# A nanobody against a bacterial response regulator domain: edits and their predicted effects

The target is a response regulatory domain-containing protein from Bacteria, and the binder is a nanobody (VHH). Residues are numbered sequentially along each chain.

Target sequence: METSPKSILIIDDEEAIVLLLTTIFGLYGYTSHSCTQPLHAFRMAEELKPDLIILDIAMPEKDGYEICVELKASPSTRNIPIIMLTALALNQDRRKGLEAGADGFVFKPFDPQVVMAEIGRLLS

Starting binder, the first parent sequence: QVQLQESGGGLVQAGGSLRLSCAASGHTFGILVIGWFRQAPGKEREFVGAIIWSDGIASYADSVKDRFTISRDNAKNTVYLEMNNLKPEDTAVYYCAAVQLVRTPSGGSKFKLYWGQGTQVTVSS

Predicted starting complex, target first:
Amino acid sequence: METSPKSILIIDDEEAIVLLLTTIFGLYGYTSHSCTQPLHAFRMAEELKPDLIILDIAMPEKDGYEICVELKASPSTRNIPIIMLTALALNQDRRKGLEAGADGFVFKPFDPQVVMAEIGRLLS
Amino acid sequence: QVQLQESGGGLVQAGGSLRLSCAASGHTFGILVIGWFRQAPGKEREFVGAIIWSDGIASYADSVKDRFTISRDNAKNTVYLEMNNLKPEDTAVYYCAAVQLVRTPSGGSKFKLYWGQGTQVTVSS
């Protein structure tokens, strides 16, 4: 009997991070989708209804905090766990992410195992 | 600082096989993943599969999962894409790409992406 794999949406304009995460998620049996255009992120999340979102903060045109607020405000997407990718600079990014409703955080550059541990916590 | 060179493309009949190579040279310390992508005329570039550099374990797009295999030869710093049971829809330019963790001039680190030049695969009926 086959069960449907869980899906992860990666919202990040950096193709290196998308390739790295897509590779690792595939090894863990997840299906992944990517969105490199932040202005399309909300609609893509609504259409795909992923089980979890990886969301970069620093993107051109629309940052990850704005996207996180939108996702958490909508009934169709607010229950999807969001892990934000943040720079190591300051605790300010963590506070702003929590205020936007983020469910988890991983600092860049990251160890892929740290990302997988956070996914495991949120999907458990 | 990383150079990637694909080879092994060509013309093959449907049902046939090809093996592509991606040779990595230059400053290869810190490479984490080497992946394969393809782009057919008029279509967006699509992920085919990738291999973790350190342990040689690979993952694949669903469309190629049962037909393609990625492997690594550590001694040659080369990654292979073995393509079996090829179909006309596999016709594309195939690119390899590498993700490397590099030091920045400021002393931090970042992920950097490198692309090869591409190799043409044409599958005839």

Every structure and every verdict on binding below is computed by structure prediction; none has been measured.

## CDR2 and CDR1 over the helix residues L20, T23 and L27

**Trial 1.** What does I52Y, in CDR2 of the binder, do to binding?

Prediction: It weakens binding. In the parent sequence, I52 packs against T23 and L27 of the target. With Y52 the model no longer settles on a trustworthy placement, so no new contacts can be read. A likely reason is that tyrosine is bulkier and more polar than the isoleucine it replaces. The parent sequence stays as it was.

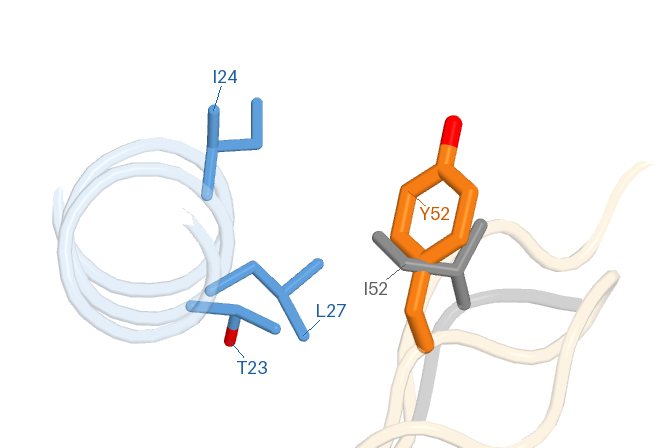
Close-up of I52Y with target residues T23, I24 and L27; the old side chain is gray, the new one orange and the target's residues blue. Dashes in these pictures mark polar contacts in a single prediction; the description keeps to bonds found in a majority of the models.

**Trial 2.** Suppose L32W in CDR1 and A50M in CDR2 were introduced together into the binder. What would happen to its binding?

Prediction: It would probably weaken, and by a large margin. L32 packs on the target's L20 and A50 on its T23, but the double variant has no dependable modelled pose. Because the edits arrive together, this trial cannot say which one does the harm. The parent sequence is kept.

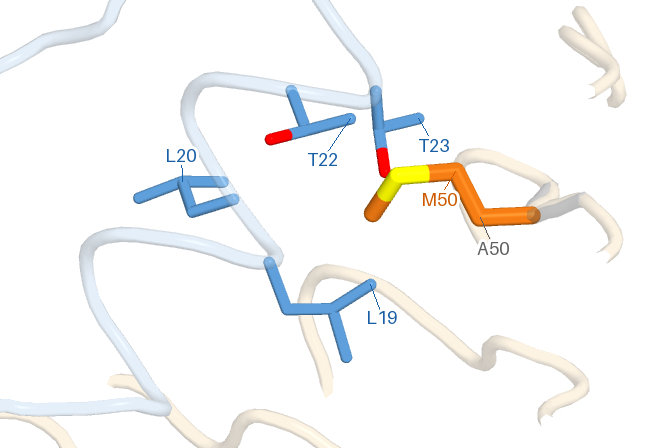
Close-up of A50M, laid onto the earlier design's pose, with target residues L19, L20, T22 and T23.

**Trial 3.** Evaluate the effect of A50M alone on the affinity of the binder for the target.

Prediction: Affinity decreases greatly. A50 is a small side chain resting on T23 of the target, and its replacement by methionine is enough to cost the model its confidence in the interface. Methionine's extra bulk is the probable cause. This single edit could account for the previous result, though W32 remains untested by itself. The parent sequence is unchanged.

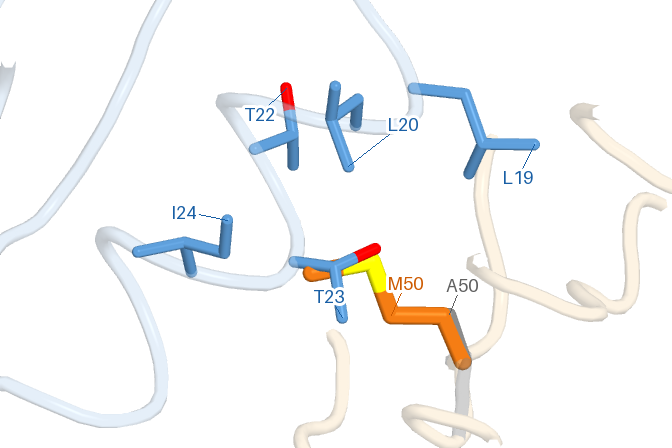
Close-up of A50M, laid onto the earlier design's pose, with target residues L19, L20, T22, T23 and I24.

## CDR3 between E15 and F110

**Trial 4.** Categorise L113F, in CDR3: affinity-enhancing, affinity-reducing, or affinity-neutral.

Prediction: Affinity-reducing. F113 keeps the contacts L113 had with E15 and A16 of the target and adds L19, while the binder's W115 gains a hydrogen bond to E15. Elsewhere, the binder's I52 loses T23 and its F111 loses F110. Perhaps the larger ring shifts its neighbours, so that local gains do not pay for distant losses. The edit is not carried forward.

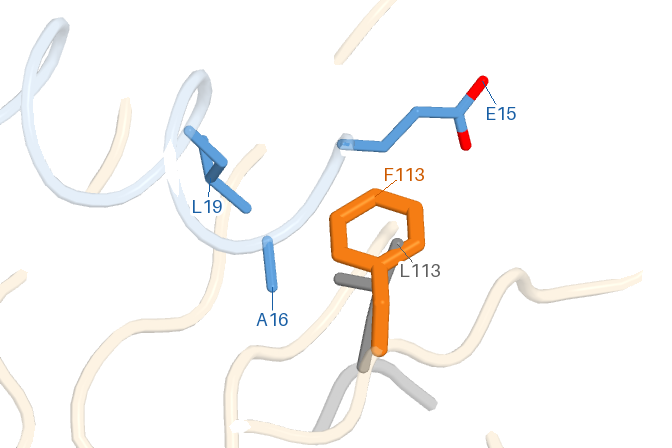
Close-up of L113F with target residues E15, A16 and L19.

**Trial 5.** What do F111S and K112Q, neighbours in CDR3, do to binding when made together?

Prediction: They weaken binding. F111 packs on I17, L20, P109 and F110 of the target, whereas K112 makes only slight contact with A16. The variant's placement is too uncertain to read. Serine is small and polar, so losing the aromatic surface of F111 may well matter, but the trial does not separate the two edits. The parent sequence stands.

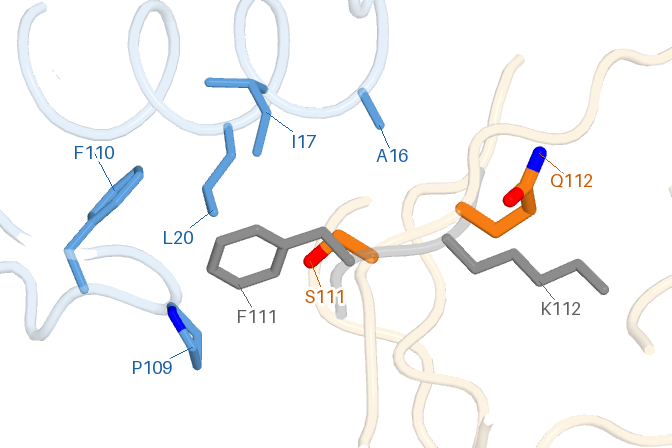
Close-up of F111S and K112Q with target residues A16, I17, L20, P109 and F110.

## CDR1 at L20, CDR2 at T23 and G26

**Trial 6.** Suppose L32K, in CDR1, were introduced into the binder. What would happen to its binding?

Prediction: Probably little change at all. L32 packs on the target's L20, and K32 holds no lasting contact there. The charged side chain gives up a nonpolar contact, yet the predicted affinity barely moves, which suggests that this contact contributes little. The edit is not adopted, so L32 remains.

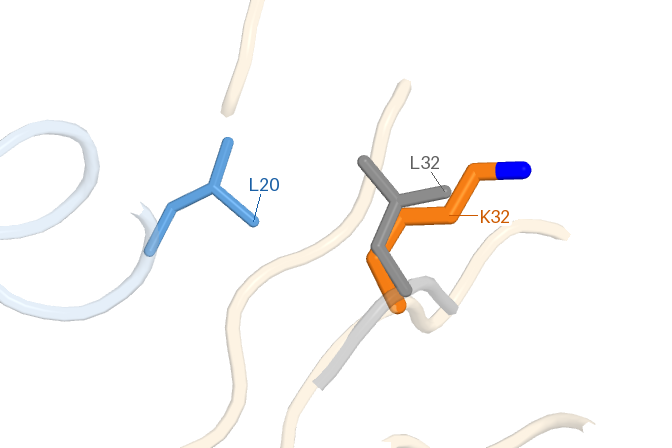
Close-up of L32K with target residue L20.

**Trial 7.** Evaluate the effect of S59T, in CDR2, on the affinity of the binder for the target.

Prediction: Affinity increases. S59 packs on G26 and L27 of the target and hydrogen-bonds to the backbone of T23. T59 packs on all three residues, and its hydrogen bond moves to the backbone of G26. The binder's R45 also gains a salt bridge with E15. Threonine keeps serine's hydroxyl and adds a methyl group, which plausibly supplies the extra packing. T59 joins the parent sequence.

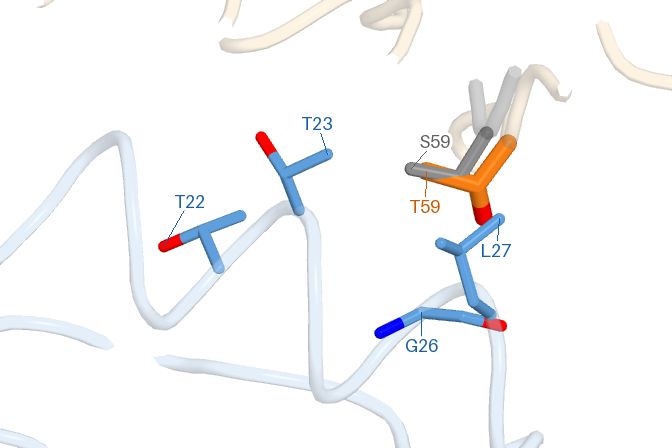
Close-up of S59T with target residues T22, T23, G26 and L27.

## V99 and G35 beside A16 and L19

**Trial 8.** Categorise V99N, in CDR3: affinity-enhancing, affinity-reducing, or affinity-neutral.

Prediction: Affinity-reducing, strongly so. V99 packs on A16 and L19, two nonpolar residues of the target. With N99 the interface is no longer modelled with confidence. Asparagine is close to valine in size but polar, so polarity is the likelier problem. V99 is retained.

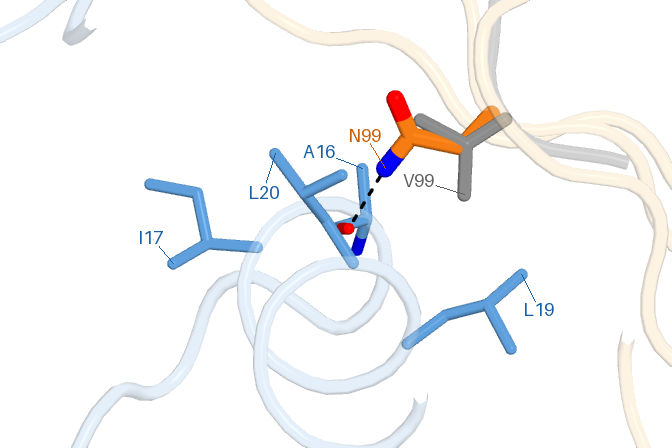
Close-up of V99N with target residues A16, I17, L19 and L20.

**Trial 9.** What do G35T in CDR1 and V99Y in CDR3 do to binding when combined?

Prediction: They weaken binding severely. G35 only grazes L19 of the target, while V99 packs on A16 and L19. No reliable pose emerges for the pair. Both new side chains are larger and carry a hydroxyl, which may suit this nonpolar area poorly, but the blame cannot be divided between them. The parent sequence is kept.

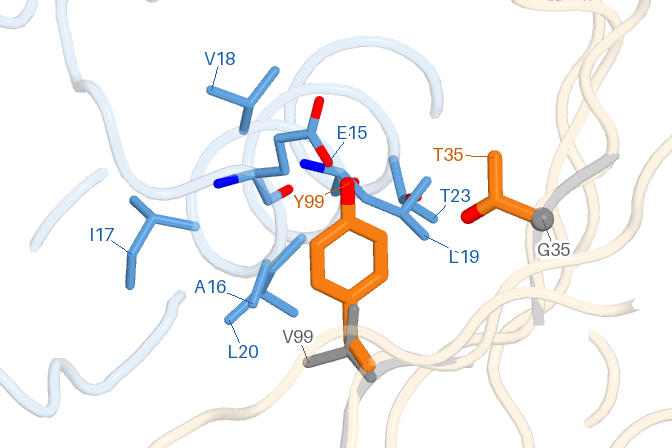
Close-up of V99Y and G35T, laid onto the earlier design's pose, with target residues E15, A16, I17, V18, L19, L20 and T23.

## CDR2 near L27, CDR3 near P109

**Trial 10.** Suppose A58D, in CDR2, were introduced into the binder. What would happen to its binding?

Prediction: It would probably weaken a great deal. D58 touches the target's L27 as lightly as A58 did, and the binder's L101 and S109 are both seen packing on P109. These contacts do not explain the loss. A negative charge beside a nonpolar leucine is one possible reason. A58 stays.

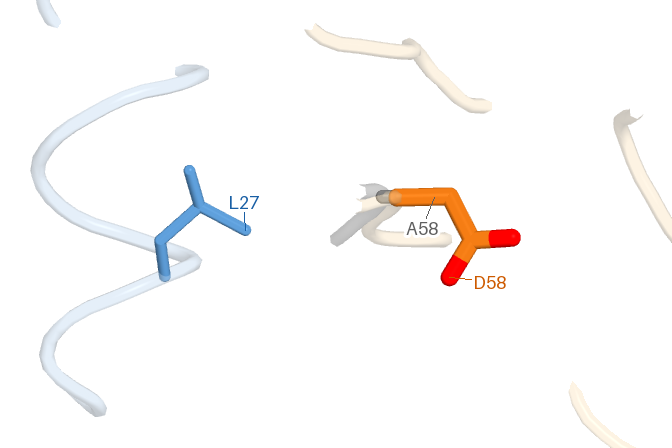
Close-up of A58D with target residue L27.

**Trial 11.** Evaluate the effect of T59S in CDR2 and F111L in CDR3, made together, on the affinity of the binder for the target.

Prediction: Affinity decreases. S59 returns to its hydrogen bond with the backbone of T23 and loses its packing there, and the R45 salt bridge with E15 disappears. L111 makes only light contact with A16, I17 and L20, where F111 had packed on I17, L20, P109 and F110. Trial 7 already showed serine to be predicted weaker than threonine at 59; how much F111L adds is unclear. Neither edit is kept.

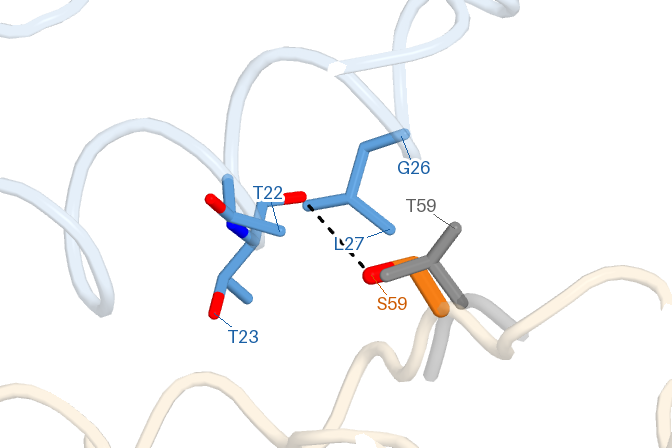
Close-up of T59S with target residues T22, T23, G26 and L27.

**Trial 12.** Categorise the pair A58M and T59L, both in CDR2: affinity-enhancing, affinity-reducing, or affinity-neutral.

Prediction: Affinity-reducing, by a wide margin. A58 lightly touches L27, and T59 packs on T23, G26 and L27 while hydrogen-bonding to the backbone of G26. The model cannot place the double variant confidently. Two larger side chains in a row may be too bulky, though neither is tested alone. The parent sequence holds.

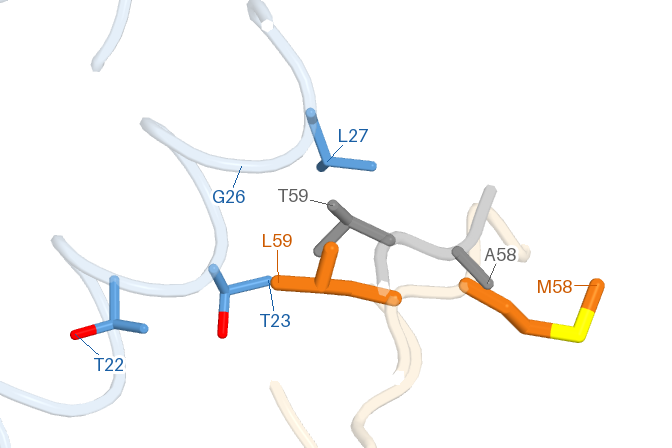
Close-up of T59L and A58M with target residues T22, T23, G26 and L27.

**Trial 13.** What does S109A, in CDR3, do to binding?

Prediction: It weakens binding markedly. S109 has only a glancing contact with the target's P109, and A109 leaves the pose unresolved. The edit removes a hydroxyl and little else, but the known contacts do not show why that should cost so much. S109 is retained.

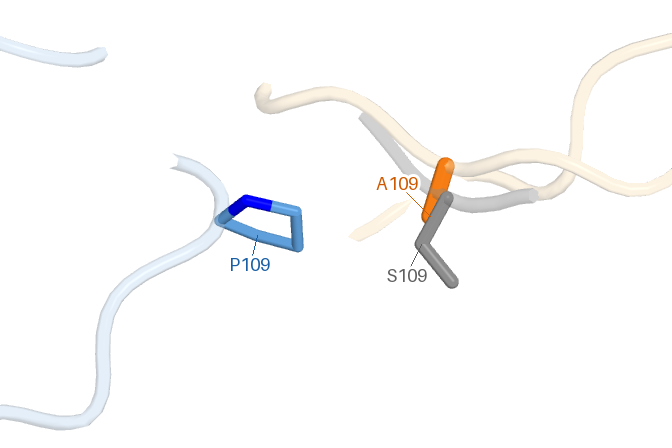
Close-up of S109A, laid onto the earlier design's pose, with target residue P109.

## G35, then positions 59, 111 and 57

**Trial 14.** Suppose G35R, in CDR1, were introduced into the binder. What would happen to its binding?

Prediction: It would probably weaken, and heavily. G35 barely meets L19 of the target, and R35 has no pose worth trusting. Replacing a residue that has no side chain with a long, charged one probably crowds this spot. G35 stays.

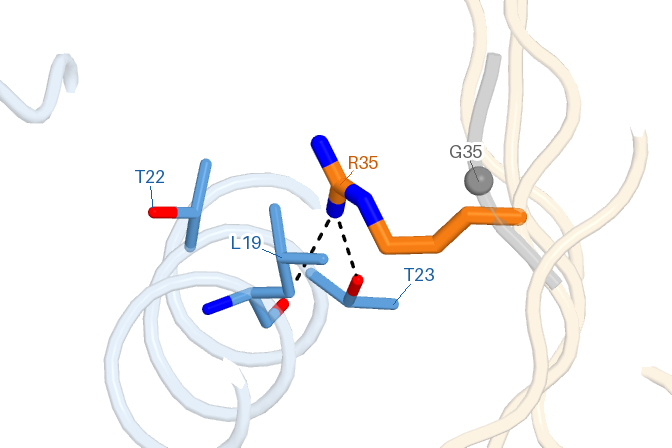
Close-up of G35R with target residues L19, T22 and T23.

**Trial 15.** Evaluate the effect of T59V in CDR2 and F111Y in CDR3, made together, on the affinity of the binder for the target.

Prediction: Affinity increases. V59 still packs on T23, G26 and L27 but gives up the hydrogen bond to G26, and the R45 salt bridge with E15 is lost. Y111 keeps all the packing of F111 and adds a hydrogen bond to the backbone of F110. Tyrosine's hydroxyl, on a ring much like phenylalanine's, makes that bond possible. The gain belongs to the pair, since neither edit is isolated. Both enter the parent sequence.

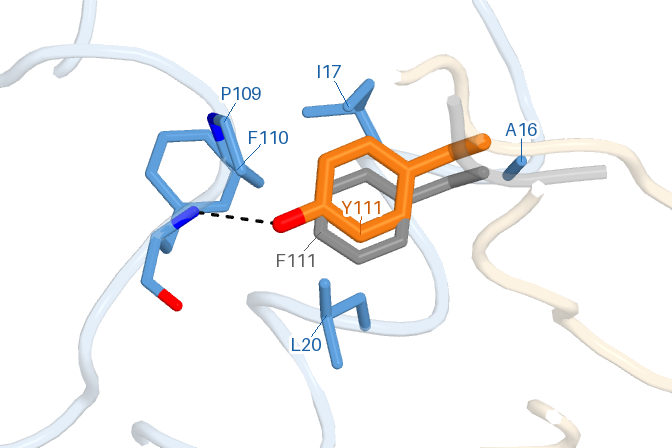
Close-up of F111Y with target residues A16, I17, L20, P109 and F110.

**Trial 16.** Categorise I57R, in CDR2: affinity-enhancing, affinity-reducing, or affinity-neutral.

Prediction: Affinity-enhancing. I57 packs on the target's L27, and so does R57. Arginine's long carbon chain can plausibly maintain that nonpolar contact despite its charge, but no new contact accounts for the improvement. R57 is carried forward.

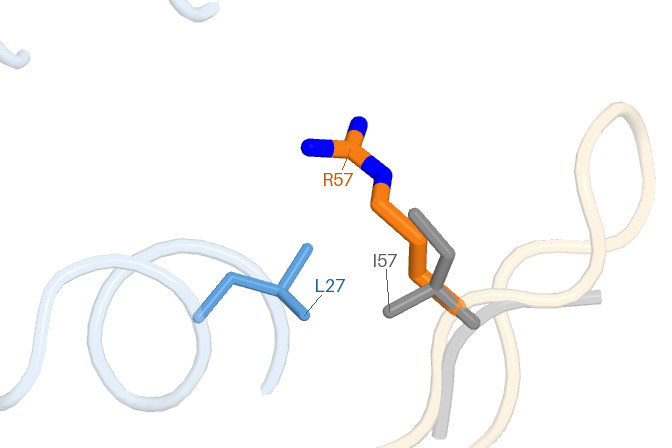
Close-up of I57R with target residue L27.

## The resulting interface

The best design overall is the parent sequence after I57R. It carries R57, V59 and Y111, and its predicted binding is far better than that of the starting binder.

Final binder sequence: QVQLQESGGGLVQAGGSLRLSCAASGHTFGILVIGWFRQAPGKEREFVGAIIWSDGRAVYADSVKDRFTISRDNAKNTVYLEMNNLKPEDTAVYYCAAVQLVRTPSGGSKYKLYWGQGTQVTVSS

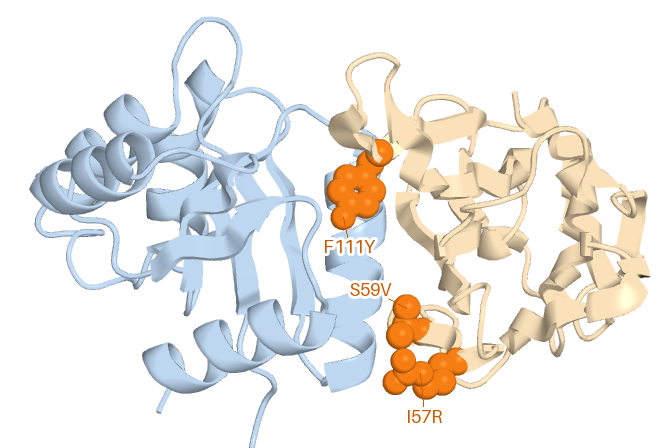
The whole final complex, with the target in pale blue, the binder in pale orange and the side chains that differ from the start as orange spheres.

## What this target wants from a binder

The predictions favor a largely nonpolar binder surface against the target's helix residues A16, I17, L19, L20, T23 and L27, with CDR3 reaching P109 and F110.

Close to the helices, compact side chains do best. A50 should stay small, V99 compact and nonpolar, and G35 without a side chain. I52 and L113 are also better left alone than exchanged for larger aromatics. A58 does not tolerate aspartate, and its one larger replacement failed in company with T59L.

At position 59, threonine is predicted to beat serine. Valine also works, though it was tried only alongside F111Y. Position 111 appears to want an aromatic residue, ideally tyrosine with its bond to the backbone of F110; serine and leucine there did worse, but always with a second edit. Arginine is favored at 57, where it still packs on L27. S109 is worth keeping, for reasons the contacts leave open.

Position 32 is more forgiving, since lysine does about as well as leucine. Above all, the predictions advise against adding bulk or charge near L19 and T23, and against judging an edit by its new contacts alone: L113F gained several and was still predicted to bind less well.